# Editing a minibinder against MraZ

The target was the transcriptional regulator MraZ.

Target sequence: MFRGSHEHTLDPKGRMSIPAKFREVLSSKGDDRIVITNFVIDSTRCLDVYPLDEWLRFEEEIRKRPKFERRMVLFQNYYLGGAHECSLDPHGRILIPPMLRQYANLKKDVVVVSALDKFRVWDSEAWKKVFTEAEEKLMQEPDFLGDLGL

Starting binder: GISRRLRRRALEVAEQIAEQLGLSEEQRERLLDFAEWILEELEDRGFGLGEDIDEEDEELIIAFLDWMLFMGAHMYVDDPEAQRREFRRMMQ

Co-folded model of the target and the binder:
Amino acid sequence: MFRGSHEHTLDPKGRMSIPAKFREVLSSKGDDRIVITNFVIDSTRCLDVYPLDEWLRFEEEIRKRPKFERRMVLFQNYYLGGAHECSLDPHGRILIPPMLRQYANLKKDVVVVSALDKFRVWDSEAWKKVFTEAEEKLMQEPDFLGDLGL
Amino acid sequence: GISRRLRRRALEVAEQIAEQLGLSEEQRERLLDFAEWILEELEDRGFGLGEDIDEEDEELIIAFLDWMLFMGAHMYVDDPEAQRREFRRMMQ
Repeated sequence: MFRGSHEHTLDPKGRMSIPAKFREVLSSKGDDRIVITNFVIDSTRCLDVYPLDEWLRFEEEIRKRPKFERRMVLFQNYYLGGAHECSLDPHGRILIPPMLRQYANLKKDVVVVSALDKFRVWDSEAWKKVFTEAEEKLMQEPDFLGDLGL
Repeated sequence: GISRRLRRRALEVAEQIAEQLGLSEEQRERLLDFAEWILEELEDRGFGLGEDIDEEDEELIIAFLDWMLFMGAHMYVDDPEAQRREFRRMMQ
């Protein structure tokens, strides 16, 4: 399970080091293959990154869903259609494809944020906006945490 | 008919992509045409794009449009027929 958020950078070729704590998680699985795909939260684009075993588990669950649901068709085409499999290089870096880097508007400064069994990559400025907007929503909805059982 | 809000948002997405990728005016106009075409195709397929569309469905449609328009502009910028073929392939 991935934890925390980590500031990182992209090199000029689009490589990003995986945070050391996140590499420990991948090493414990014995597989350095990952899947990168597009995602969006509150109109802000980002990338989701899965260990391959978690991606295959997700794909299996998606396959079990009724294919007649229009919502699921659009989601599958969006999320699976953008997926790109790769592996860490010998230096513990991943190469983010140019199309996905442009999609998420990734510049030099990025933030790697845990999302339980996967992690997300955000442009640093985009993450600041998303975090600020989430904080404002929580301040305006005082019962939200109570609804989560906290 | 297709929700006026949804159509406006779809065209705004196409405009943002055209600006992001530095498209020429002709390429921009073709991308706007592609956005409209996708909306009509989804409506014809029964996705229910009217004024009563719920918010979750609208957000999914916009996310899908955003990806389709971005991919189409990135990979097939001068080939509207290839863009439409790719949409049809993905919807099978």

Every structure here, and every gain, loss or lack of change, was a computational estimate rather than a measurement.

## Around the target's R45 and L74

We began with Q20W+A63Y. The binder's Q20, in helix 1, hydrogen-bonded to the target's R45 and Q102 backbone, while A63, in helix 3, rested against the target's Y78. Predicted binding deteriorated versus the parent sequence, and the mutant could not be placed reliably. Lost hydrogen bonds or crowding by two large rings could have been responsible.

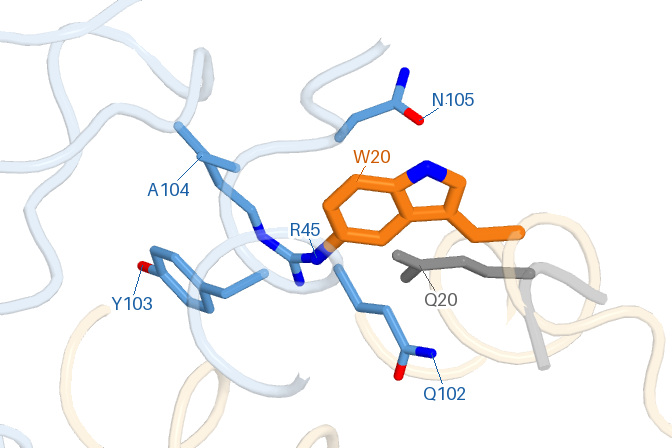
Q20W near the target's R45, Q102 and Y103, with the old side chain gray, the new one orange and target residues blue. Here and below, any dashes link polar atoms that lie close in one sampled model; the text goes by what most predictions agree on, which may be fewer bonds.

Next came L42R, at a helix 2 leucine that only grazed the target's L74. The model said it greatly weakened the interface, and offered no dependable arrangement. So faint a contact hardly explained that; perhaps the leucine supported the binder's own fold.

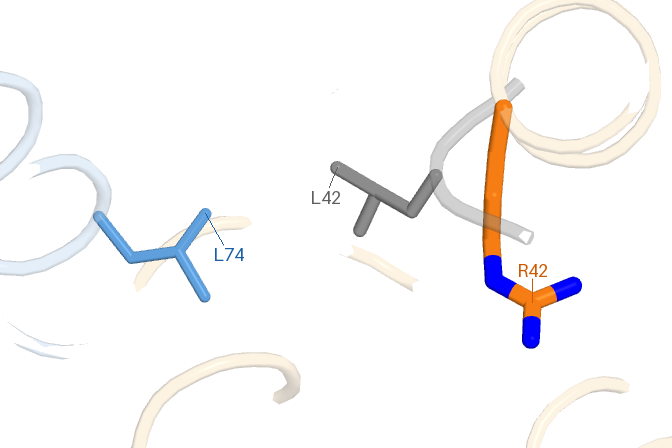
L42R beside the target's L74.

In I17V+D54A+D66L+M71I, the binder's I17 had brushed the target's R45, D54 and D66 had formed salt bridges with its R71 and R45 respectively, and M71 had touched its M99. For this mutant, computed binding strength shrank sharply, leaving the pose uncertain. Removing two acids that faced arginines was a plausible cause, though no edit was isolated.

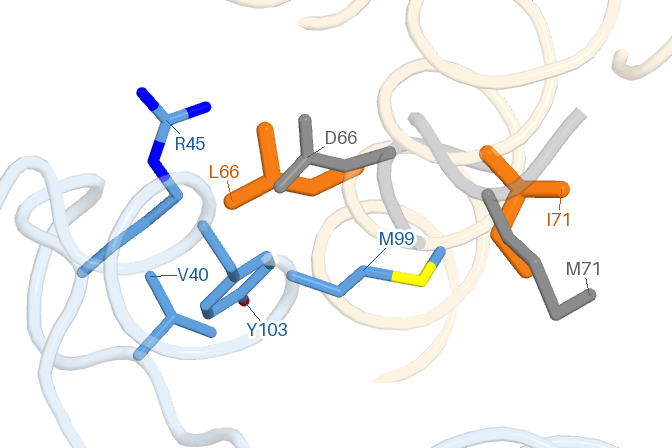
D66L and M71I near the target's V40, R45, M99 and Y103.

D66E alone lengthened the binder's salt-bridge partner for the target's R45. Incorporating it was predicted to reduce affinity, and no trustworthy complex emerged. Since the charge was unchanged, the site apparently depended on aspartate's shorter reach too.

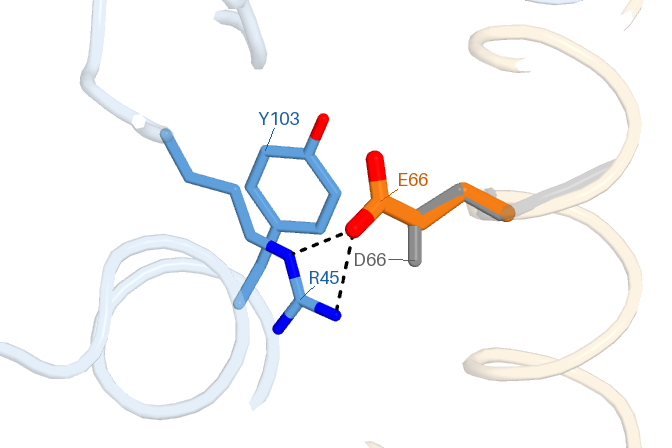
D66E beside the target's R45 and Y103.

## Helix 3 and its neighbours

L60E+I61Y+A63W+F70V changed four helix 3 residues. L60 had lain against the target's R71 and F75, I61 against its L74, A63 against its Y78, and F70 against its M99, Q102 and Y103. Modelled binding deteriorated badly, with no settled placement. Adding charge, adding bulk and removing a ring could each have disrupted this largely nonpolar face.

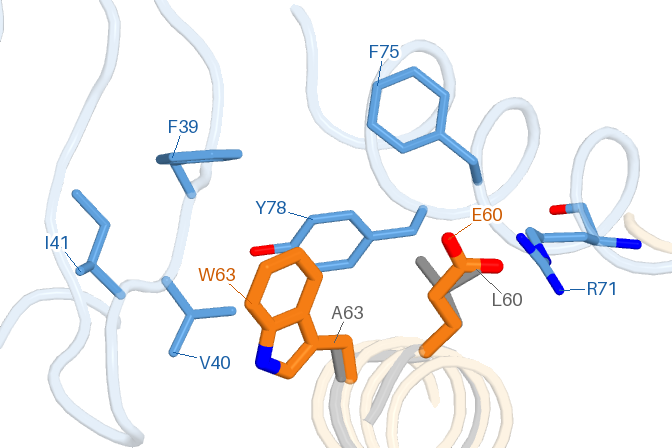
A63W and L60E, laid onto the earlier design's pose, near the target's V40, R71, F75 and Y78.

F47Q+F70V replaced two binder phenylalanines: F47, in the loop, which leaned on the target's R70 and L74, and F70, over its M99 patch. The model said the pair severely weakened the interface, and the docking was unreliable. Both rings probably buried surface that their replacements could not, although their shares were inseparable.

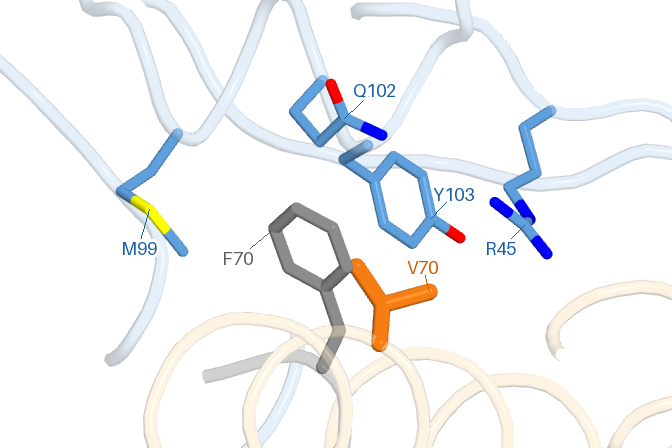
F70V near the target's R45, M99, Q102 and Y103.

L42Q returned to the binder leucine at the fringe of the target's L74. For this mutant, predicted binding strength shrank steeply, without a credible pose. Glutamine was neutral, so positive charge alone was unlikely to explain the arginine result. Losing a hydrophobic side chain fitted both.

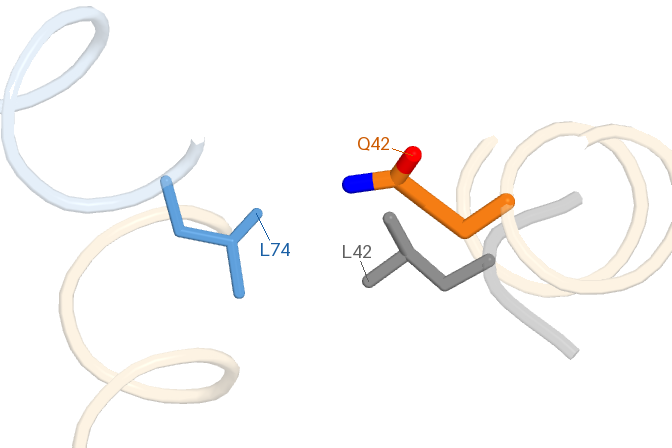
L42Q beside the target's L74.

## The target's M99 patch and Y78 face

H74F altered a helix 3 histidine that touched the target's M99 and hydrogen-bonded to its Q102. Incorporating it was predicted to boost affinity, and this mutant became the parent sequence. Phenylalanine gave up the hydrogen bond but lay against the target's P98, M99 and Q102, while the binder's L60 also reached the target's L74. Broader nonpolar coverage seemingly outweighed the lost bond.

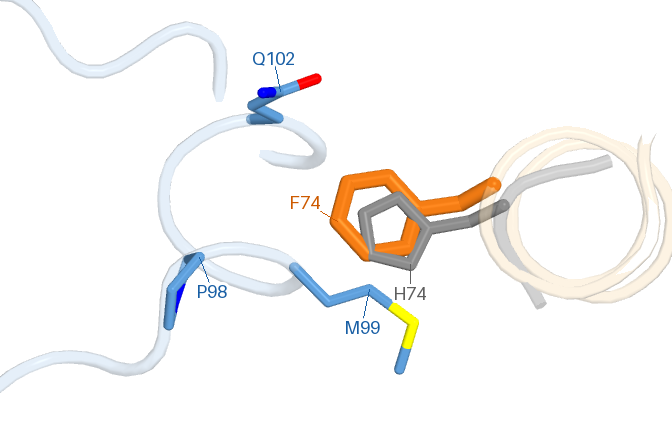
H74F beside the target's P98, M99 and Q102.

A63I+M75Y changed the binder's alanine against the target's Y78 and its methionine against the target's M99. Computed binding improved over the parent sequence, and both edits were kept. I63 now reached the target's V40 as well as Y78, Y75 stayed on M99, and the binder's L60 lost the target's L74 and F75. Isoleucine may have filled spare room, but tyrosine could also have contributed.

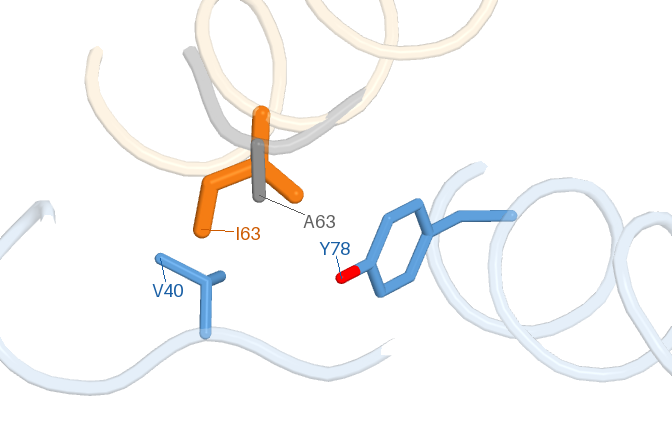
A63I beside the target's V40 and Y78.

Then came L21Q+I61V+F74Y+M90R. The binder's L21 had skimmed the target's Q102, I61 had met its L74, and F74 had covered its P98, M99 and Q102. M90, in helix 4, had touched the target's N77 and G81, with a backbone hydrogen bond to N77. The model said the combination strengthened the interface, so all four edits entered the parent sequence.

Q21 and V61 kept their predecessors' contacts, Y74 let go of P98, and R90 retained the N77 bond while adding one to the G81 backbone. Elsewhere, the binder's Q20 lost its bond to the target's Q102, and W67 traded packing with the target's N38 and Y103 for N77. The new arginine bond may have helped, but these edits were not separated.

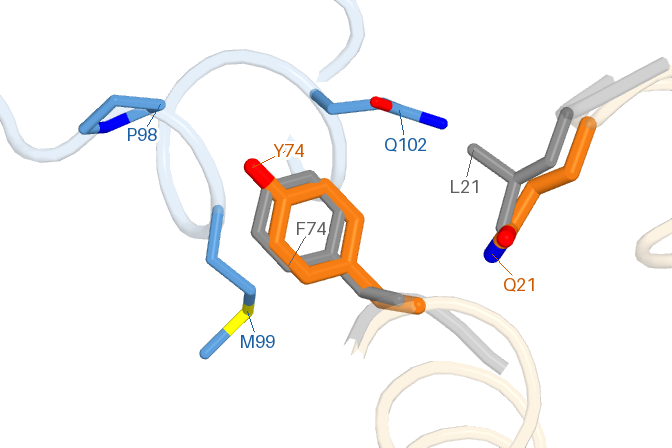
F74Y and L21Q near the target's P98, M99 and Q102.

F47Q+E56M+V61T+F70Y followed. The binder's F47 had spanned the target's R70, V73 and L74, E56 had formed a salt bridge with its R71, V61 had met its L74, and F70 had covered its M99 patch. For this mutant, expected binding strength shrank drastically, and its position was unresolved. Making three hydrophobic contacts more polar while removing a salt bridge offered several possible causes.

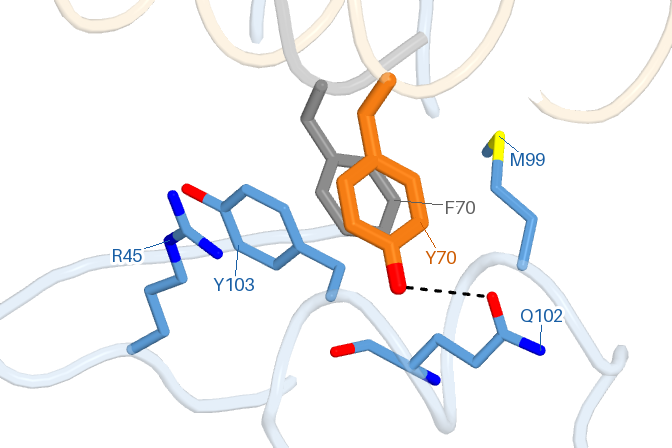
F70Y near the target's R45, M99, Q102 and Y103.

In L60E+F70L+M71R+Y74R, the binder's L60 had rested on the target's R71, and the other three residues had all touched its M99. Incorporating these edits was predicted to reduce affinity greatly, with no convincing complex. I would suspect charges on a greasy patch and the loss of two rings, without singling out any edit.

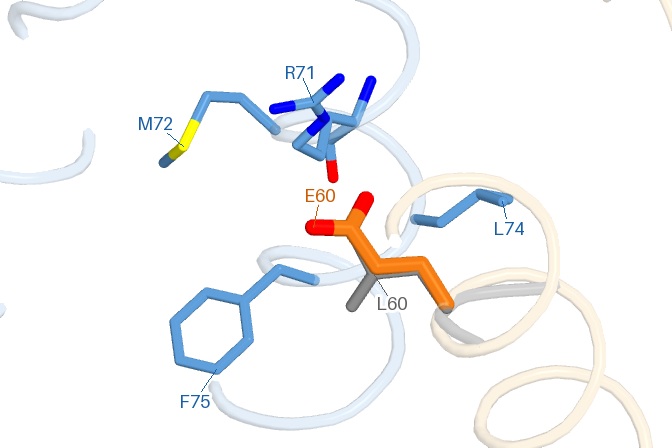
L60E, laid onto the earlier design's pose, near the target's R71, M72, L74 and F75.

## Along the target's R70, R71 and N77

L42E put an acid in place of the binder leucine that grazed the target's L74. Predicted binding deteriorated markedly versus the parent sequence. E42 made no lasting target contact. The binder's F47 stopped leaning on the target's R70 and R90 lost its bond to the target's G81, although G48 and D57 gained contacts with the target's R70 and R71. Positive, neutral and negative replacements had all fared poorly, suggesting that leucine held the binder in shape.

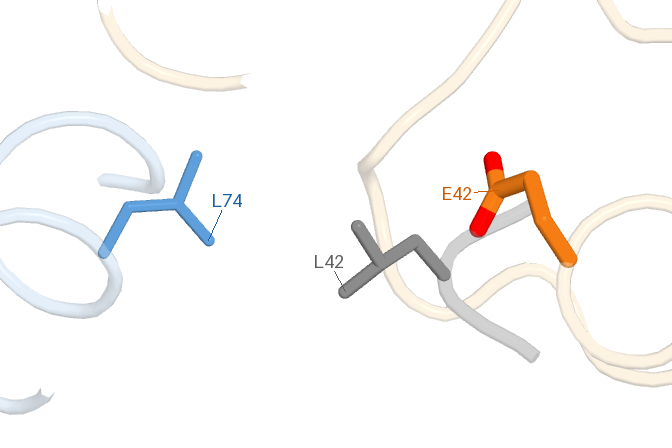
L42E beside the target's L74.

E56A+M91Q changed the binder's E56, salt-bridged to the target's R71, and M91, lightly touching its V73 and N77. The model said this weakened the interface. A56 scarcely reached R71, and Q91 only brushed N77. The binder's W67 regained packing with the target's N38 and Y103, and Y74 bonded to the target's M99 backbone, but these gains apparently did not compensate. The missing salt bridge was the likelier, unproven, cause.

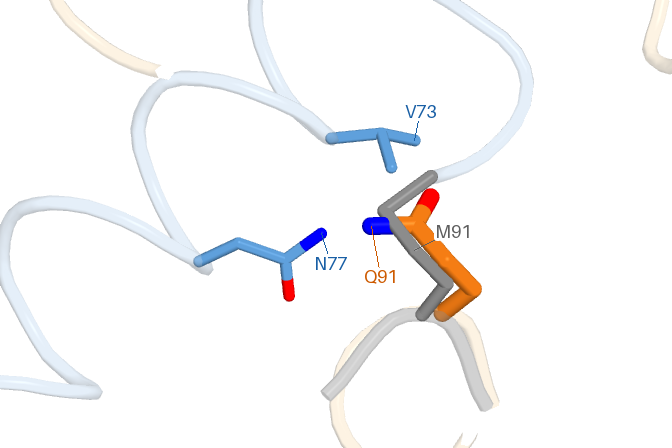
M91Q beside the target's V73 and N77.

I63M+R90K replaced the binder's isoleucine against the target's V40 and Y78, and its arginine bonded to the target's N77 and G81. For this mutant, computed binding strength shrank. M63 added contact with the target's F75, while K90 kept only the backbone bond to N77. Losing the G81 bond or introducing a more flexible methionine might have cost more than the extra contact gave.

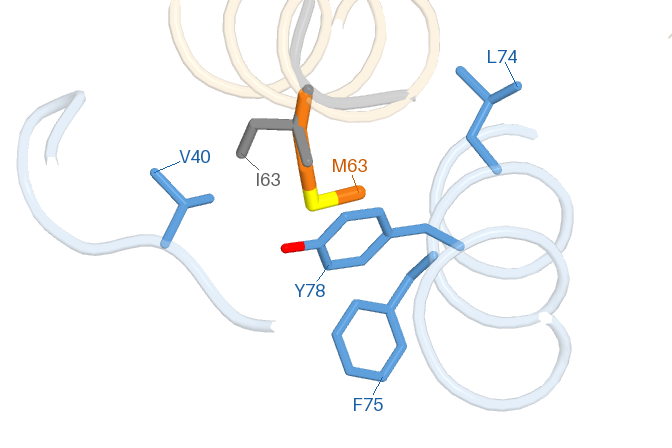
I63M near the target's V40, L74, F75 and Y78.

F47S removed the binder's loop ring from the target's R70, V73 and L74. Incorporating it was predicted to reduce affinity. Serine kept the backbone hydrogen bond to R70 but none of the packing, while the binder's D57 gained contact with the target's R71. This single edit suggested that the ring itself mattered, consistent with both mutants containing F47Q.

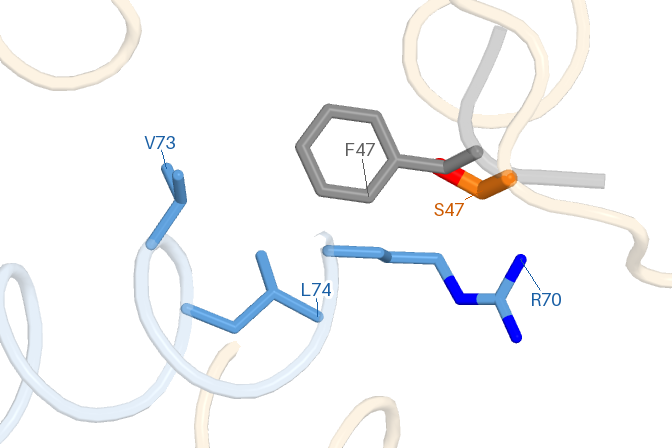
F47S beside the target's R70, V73 and L74.

## The whole interface

The best design carried L21Q+I61V+A63I+H74Y+M75Y+M90R. Its predicted binding was far better than the starting binder's, and its interface was modelled with confidence.

Final binder: GISRRLRRRALEVAEQIAEQQGLSEEQRERLLDFAEWILEELEDRGFGLGEDIDEEDEELVIIFLDWMLFMGAYYYVDDPEAQRREFRRRMQ

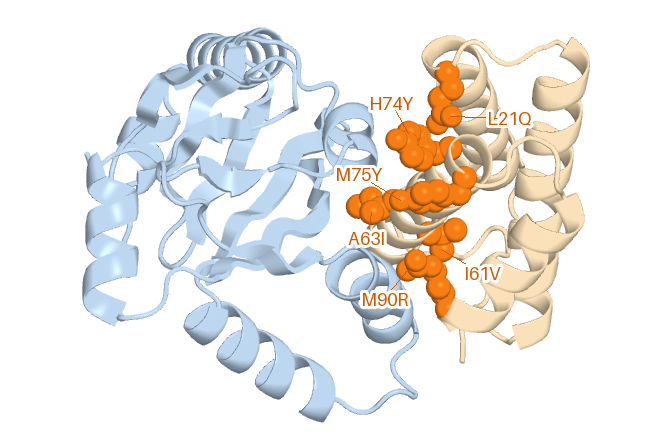
The final complex, with the target pale blue, the binder pale orange and side chains that differ from the start as orange spheres.

So what did this target want? The predictions favored a hydrophobic helix 3 with charged partners alongside. The binder's F70, M71, Y74 and Y75 covered the target's M99 patch, with phenylalanine preferred to histidine at position 74. Branched aliphatic residues at binder positions 60, 61 and 63, together with the unedited F64 and W67, covered the target's V40 and its stretch from R71 to G82. In the binder's loop, position 47 favored an aromatic ring.

Around that face, the predictions favored acids at binder positions 54, 56 and 57 for the target's R71, aspartate at 66 for its R45, and arginine at 90 for its G81 backbone, though of these only position 66 was tested alone. They disfavored polar replacements for the binder's L42 or F47, and combinations that removed salt bridges, put charges on the hydrophobic face or placed large rings at position 63.